Q: The target is a DUF910 family protein from Bacilli: MKTIYDIQQFLKQYGTIIYVGSRLADLELMEEELKDLYQSQLIETQKFQNALFLLRHEIQMEKEKKK

The starting nanobody is: QVQLVETGGGLVQPGGSLRLSCTASGFDSEDDMPNWVRQAPGKGLEWLSGIGGNNKVTYYADSVKGRFTISRDNAKNTLYLQMNSLQPDDTAVYFCAKDEDDDDDDDVDDDFYLYWGQGTQVTVSS

Computed backbone of the complex, before any changes:
Amino acid sequence: MKTIYDIQQFLKQYGTIIYVGSRLADLELMEEELKDLYQSQLIETQKFQNALFLLRHEIQMEKEKKK
Amino acid sequence: QVQLVETGGGLVQPGGSLRLSCTASGFDSEDDMPNWVRQAPGKGLEWLSGIGGNNKVTYYADSVKGRFTISRDNAKNTLYLQMNSLQPDDTAVYFCAKDEDDDDDDDVDDDFYLYWGQGTQVTVSS
Repeated sequence: MKTIYDIQQFLKQYGTIIYVGSRLADLELMEEELKDLYQSQLIETQKFQNALFLLRHEIQMEKEKKK
Repeated sequence: QVQLVETGGGLVQPGGSLRLSCTASGFDSEDDMPNWVRQAPGKGLEWLSGIGGNNKVTYYADSVKGRFTISRDNAKNTLYLQMNSLQPDDTAVYFCAKDEDDDDDDDVDDDFYLYWGQGTQVTVSS
């Protein structure tokens, strides 16, 4: 996984579609859904670590823009 | 207060090797979970490797598995990335990064702080 789009497409495969209306809210919900998949053993640890890092980086950037 | 400093980048020929170092300061760092990431020119961040848990369990992206090795010297608070068989596509700024979960009174939140350094340039070119 290399982009937030890749993560969106991955979550979509498991029936997760995120369209809350703000980028920060969408990203935070994506992180929660990703964690749920990991806890349910539906994603390899390597892929989870990769996606989690990318999401957290984007979330932190969005929070800093708004502040 | 919190600082991560990457060193060891440089210019190498295809097939070459480099070892990157990341020195951390300002952490209470016994259980941290550091990562290596990179950003190629005009591209987004690519996660490469992480070392996790209290035990040295290592993880690698498929693009670097078998070529890169993450390691850590806890006594020196230093993270390493040994990079072998470098190719032009490995050209990027390399960062070490650590996330640290917020340990506040609410503790049910999944808040986090992501720390990273300024990066070290690796250029692979003939």

A: Every structure and binding outcome here is predicted, and none is measured.

Q: Numbering sequentially along each chain, what's the likely effect of M33I/K56G/D99L/V108G?

A: Likely a gain in binding, so this mutant becomes the incumbent. In CDR3, D99L trades a salt bridge to target R56 for packing against target L52 and R56. In CDR1, I33 meets target Q49, whereas methionine has no stable partner. Neither glycine makes a lasting contact. Added nonpolar packing may explain the gain, though no substitution is isolated.

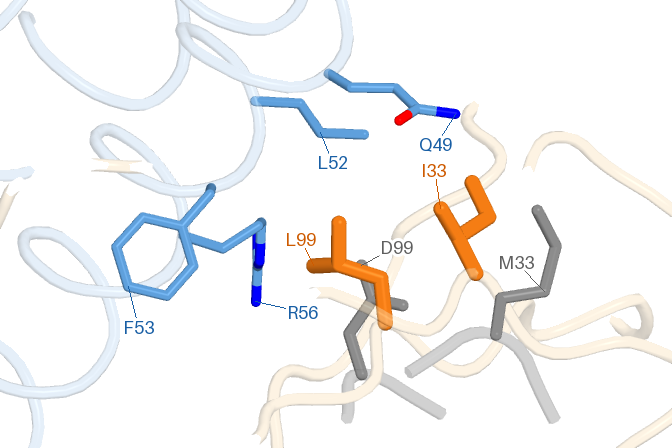
D99L and M33I beside target Q49, L52, F53 and R56, with old side chains gray, new ones orange and target residues blue. In every panel, a dashed line is a polar contact in that particular model; a bond that most other predictions lack is treated as absent in the text.

Q: Can N54K/D109E/Y113I/L114I be regarded as beneficial?

A: No, it is predicted to be highly detrimental, with no reliable binding arrangement. In the incumbent's CDR3, Y113 rests against target Q60, and L114 against target F53, R56 and H57. Beta-branched isoleucines may fit poorly there. Binder positions 54 and 109 have no regular contacts to lose.

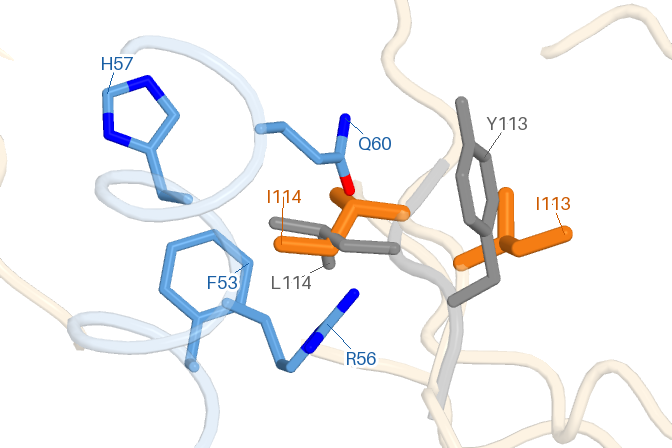
L114I and Y113I beside target F53, R56, H57 and Q60.

Q: Would D110L/D111E/Y113N/L114I be a gain or a loss?

A: A large predicted loss, and the nanobody cannot be placed with confidence. Besides altering binder 113 and 114, it lengthens D111, which forms a salt bridge with target K35. The individual effects cannot be separated.

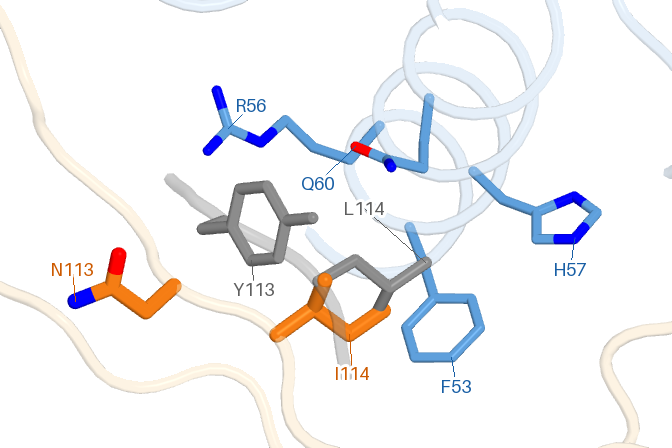
L114I and Y113N beside target F53, R56, H57 and Q60.

Q: How should N35S/Y59W/D109K/D110Y rank against the incumbent?

A: Below it in predicted binding. In CDR2, Y59 contacts target T45 and Q46, while the larger W59 meets Q46, N50 and F53. Binder S35 also reaches F53, and Y110 leans on target K35. However, the nanobody shifts and its framework V37 and L45 leave F53, which may outweigh the additions.

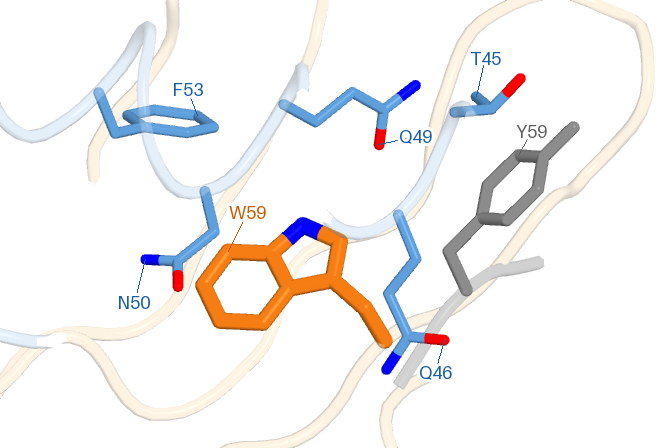
Y59W beside target T45, Q46, Q49, N50 and F53.

Q: How does L99V affect the thermodynamic favourability of binding?

A: It is computed to fall sharply. The shorter valine keeps target R56 but loses L52. Binder F112 also loses its backbone hydrogen bond to R56, and L114 its packing there, suggesting that leucine's reach supports neighbouring contacts.

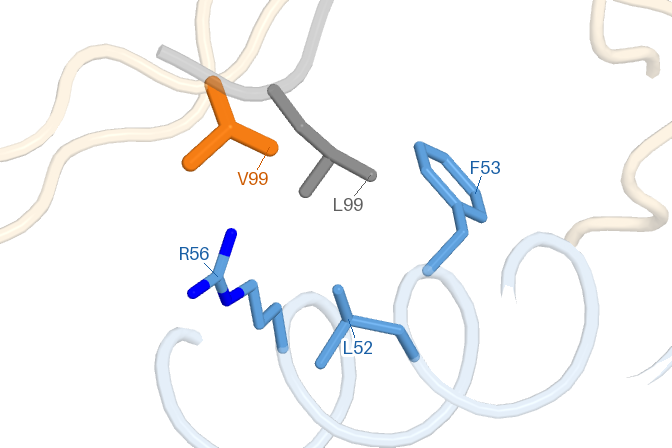
L99V beside target L52, F53 and R56.

Q: Does the nanobody bind better with F112Q/Y113N?

A: No, it is expected to bind far worse. Binder F112 lies against target K35, L52 and R56, whereas glutamine finds no lasting partner. N113 only grazes R56, and binder L114 loses its backbone hydrogen bond to target Q60. Smaller polar groups probably cannot replace the rings' packing surface.

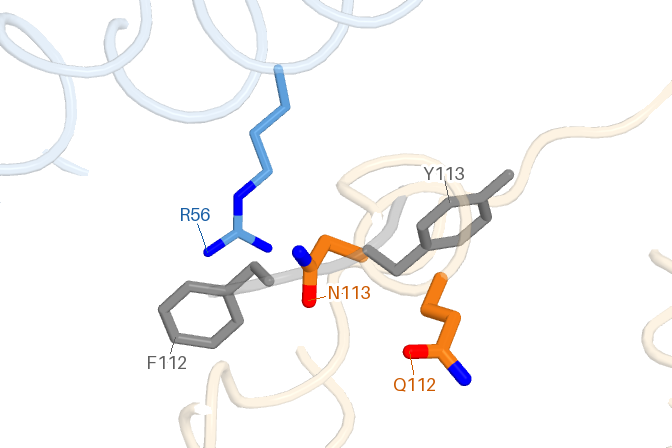
F112Q and Y113N beside target R56, with the earlier binder superimposed on the mutant.

Q: What's the likely effect of D31R?

A: Likely a gain in binding, and it joins the incumbent. Neither residue at this CDR1 position touches the target consistently, so contacts do not explain it. Reducing the nanobody's considerable negative charge is one possibility.

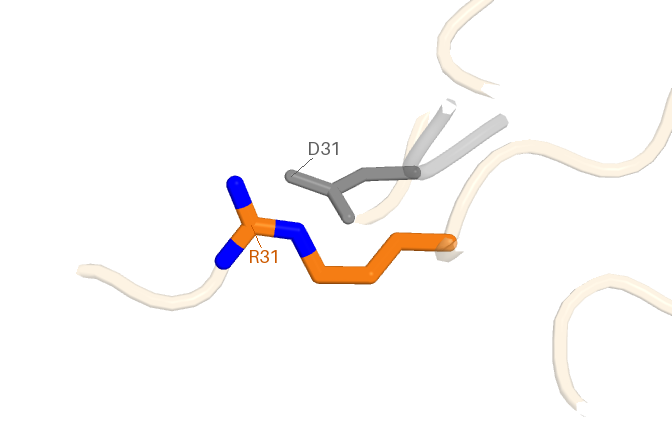
D31R, with no target residue near enough to show.

Q: Can G50D/Y59R/F112W/Y113T be regarded as beneficial?

A: No, it is predicted to be very harmful, yielding no trustworthy complex. It puts charges into CDR2 near target T45, Q46 and Q49, enlarges the ring against L52 and removes the one against Q60. Any of these could disrupt the fit.

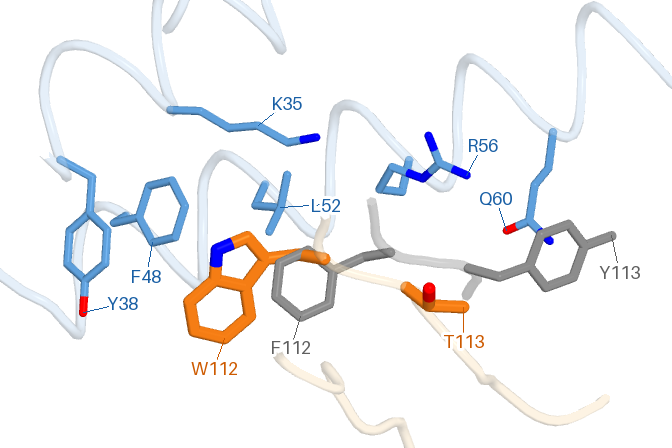
F112W and Y113T beside target K35, Y38, F48, L52, R56 and Q60.

Q: Would A97G/L114Q be a gain or a loss?

A: A heavy predicted loss, with no dependable placement. The incumbent's A97 brushes target F53, and its L114 covers F53, R56 and H57. Removing a methyl group and making the leucine polar plausibly strips that patch of hydrophobic cover.

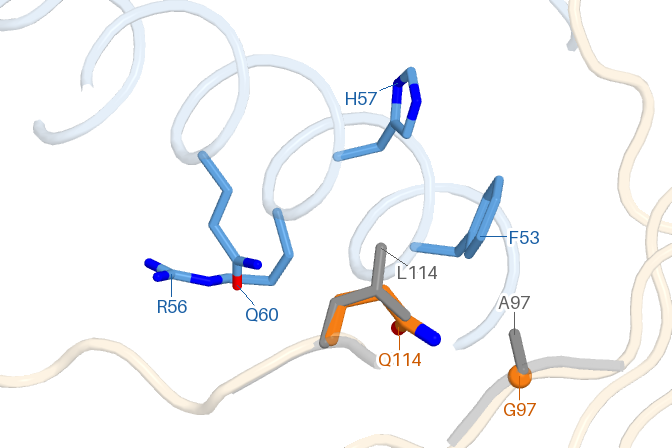
L114Q and A97G, superimposed on the incumbent complex, beside target F53, R56, H57 and Q60.

Q: Where does D102I/D109R rank against the incumbent?

A: Above it in predicted binding, so both substitutions carry forward. Binder D109 sits near the similarly charged target E32. Arginine instead forms salt bridges with target E32 and D36 and a hydrogen bond to the E32 backbone. Turning repulsion into attraction is the likelier cause, since I102 makes no stable contact, but neither is tried alone.

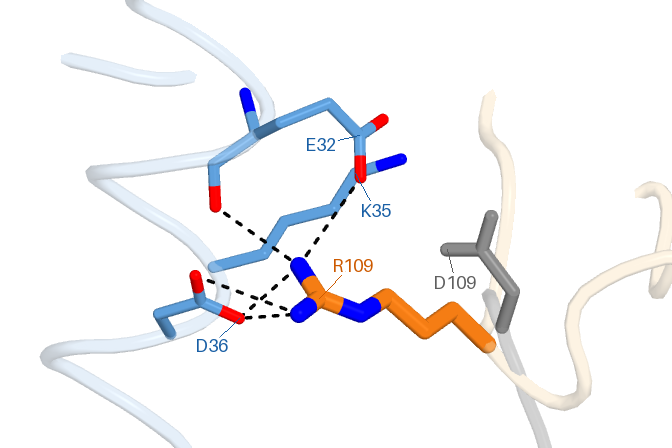
D109R beside target E32, K35 and D36.

Q: How does G52T/Y113T affect the favourability of binding?

A: It is predicted to drop. Binder T52 only skims target T45 and Q49, and T113 keeps little of tyrosine's contact with target Q60. Binder R109 also loses its hydrogen bond to the E32 backbone. Extra packing by binder F112 apparently does not compensate.

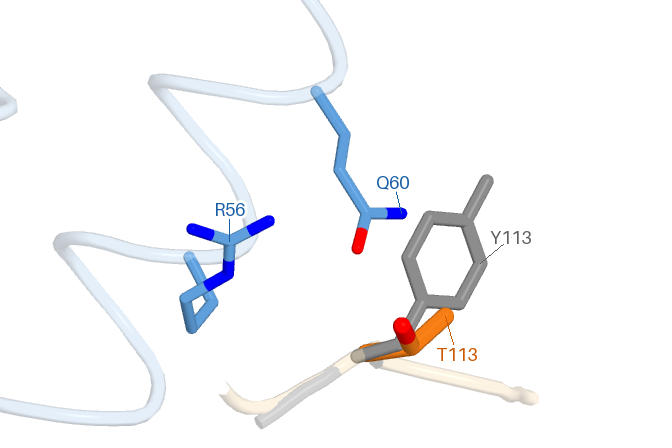
Y113T beside target R56 and Q60.

Q: Does the nanobody bind better with L99Y/R109G?

A: No, its modelled binding is far worse. Tyrosine retains leucine's target partners, L52, F53 and R56, but glycine gives up the salt bridges to E32 and D36. That is a plausible cause, although tyrosine's bulk may contribute.

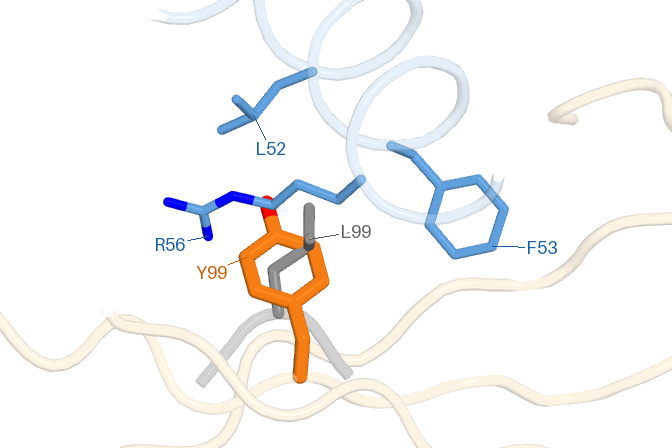
L99Y beside target L52, F53 and R56.

Q: What's the likely effect of I33T/D110W?

A: Likely a large loss in binding. Tryptophan adds packing against target K35, Y38, Q39 and F48, yet T33 hardly reaches target Q49. Binder R109 also loses its salt bridge to D36 and its hydrogen bond to the E32 backbone. The new contacts may be worth less than the old.

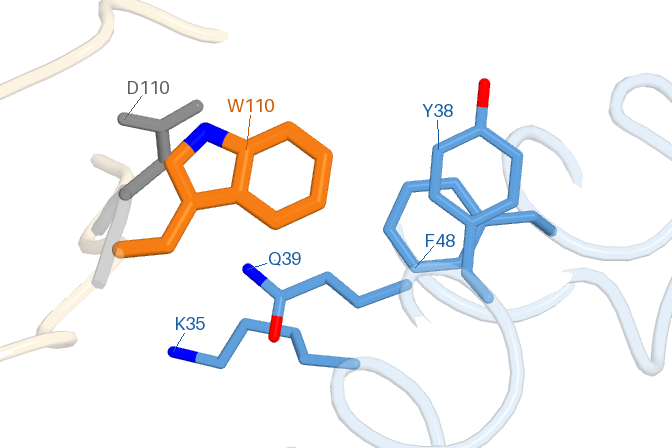
D110W beside target K35, Y38, Q39 and F48.

Q: Can D110Q be regarded as beneficial?

A: No, it is predicted to be inconsequential, so D110 stays. Both residues make a backbone hydrogen bond to target K35, which probably depends little on the side chain.

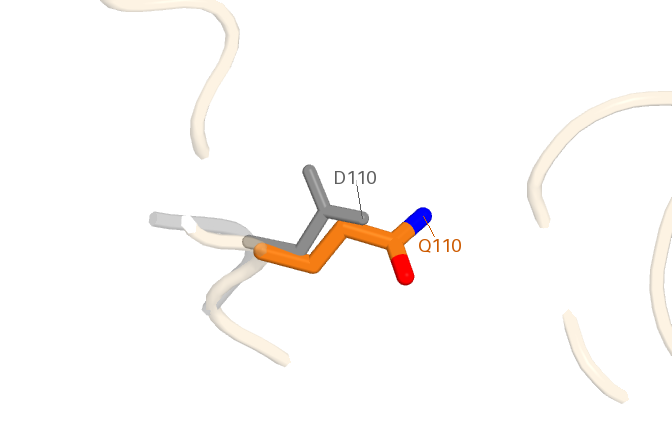
D110Q, with no target residue drawn.

Q: Would L114I alone be a gain or a loss?

A: A large predicted loss. Isoleucine keeps the same target partners, F53, R56, H57 and Q60, so these do not explain it. Elsewhere some contacts form, while binder I33, L45 and W47 lose target Q49, F53 and Q46, respectively. Branching nearer the backbone may unsettle the wider fit.

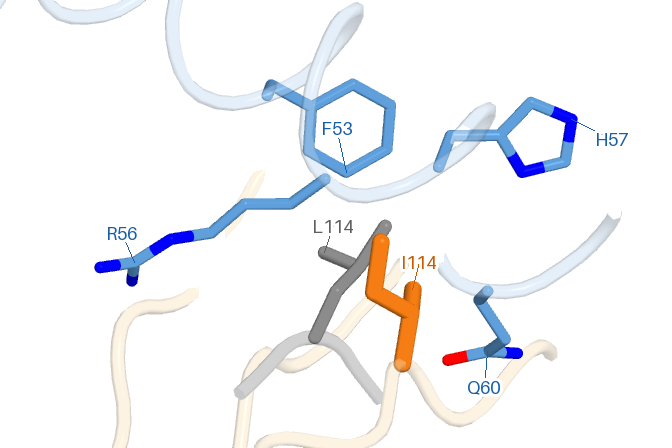
L114I beside target F53, R56, H57 and Q60.

Q: How should D107T rank against the incumbent?

A: Level with it in predicted binding, and it is not kept. Threonine removes a negative charge near target E32 but gains no partner, suggesting that this repulsion costs little.

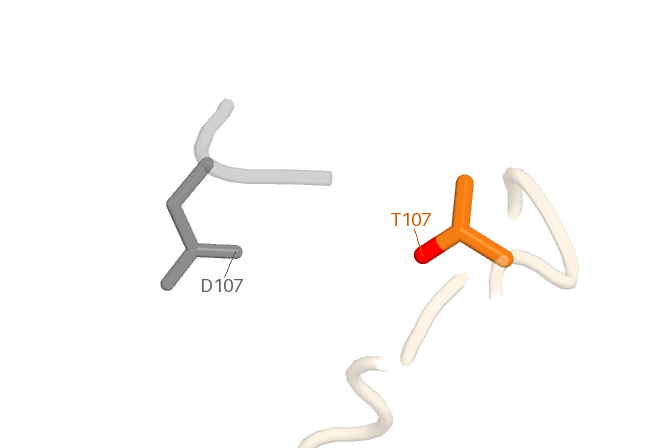
D107T, with the earlier binder superimposed on the mutant and no target residue drawn.

Q: How does N55S/D110Q affect the favourability of binding?

A: It is computed to be essentially unaffected, so the incumbent stands. Binder position 55 remains without a regular partner, and Q110 keeps the backbone hydrogen bond to target K35. Binder R109 loses its hydrogen bond to target E32 but retains its salt bridges, which may matter more.

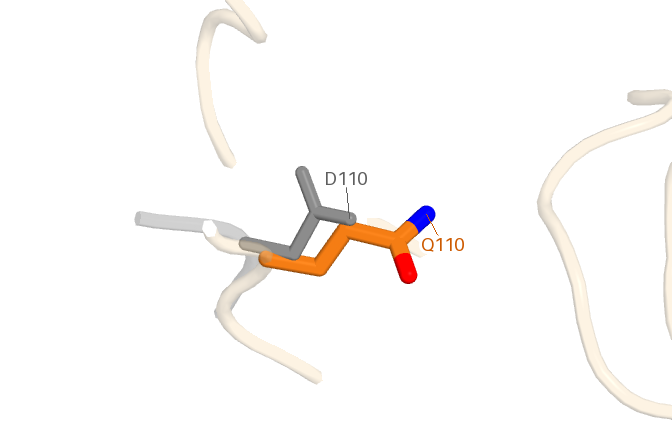
D110Q within N55S/D110Q, with no target residue drawn.

Q: Which design is best overall?

A: The one carrying D31R/M33I/K56G/D99L/D102I/V108G/D109R. It is predicted to bind far better than the start, with moderate confidence in its interface.

Its sequence is: QVQLVETGGGLVQPGGSLRLSCTASGFDSERDIPNWVRQAPGKGLEWLSGIGGNNGVTYYADSVKGRFTISRDNAKNTLYLQMNSLQPDDTAVYFCAKLEDIDDDDDGRDDFYLYWGQGTQVTVSS

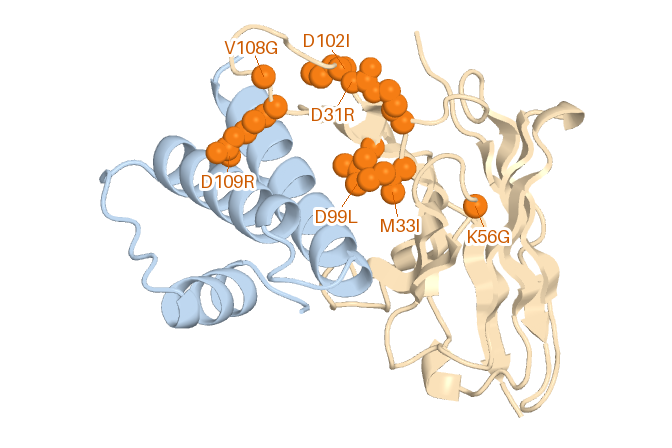
The final complex, with the target pale blue, the nanobody pale orange and side chains that differ from the start as orange spheres.

Q: What does this target want from a binder?

A: The predictions favor nonpolar cover over the target's helical L52, F53, R56 and H57. Leucines at binder 99 and 114 supply it, alongside framework V37, L45, W47 and W116, which are never varied. They also favor arginine at binder 109, facing target E32 and D36, isoleucine at 33, and keeping the aromatic Y59, F112 and Y113, though that evidence comes from combined substitutions. Binder R31 appears to help without direct contact, while position 110 tolerates glutamine and 107 threonine.

They argue most clearly against beta-branched replacements for the leucines, L99V and L114I. Less directly, they disfavor polar replacements at binder 112 to 114, and added bulk that comes at the expense of existing packing or salt bridges.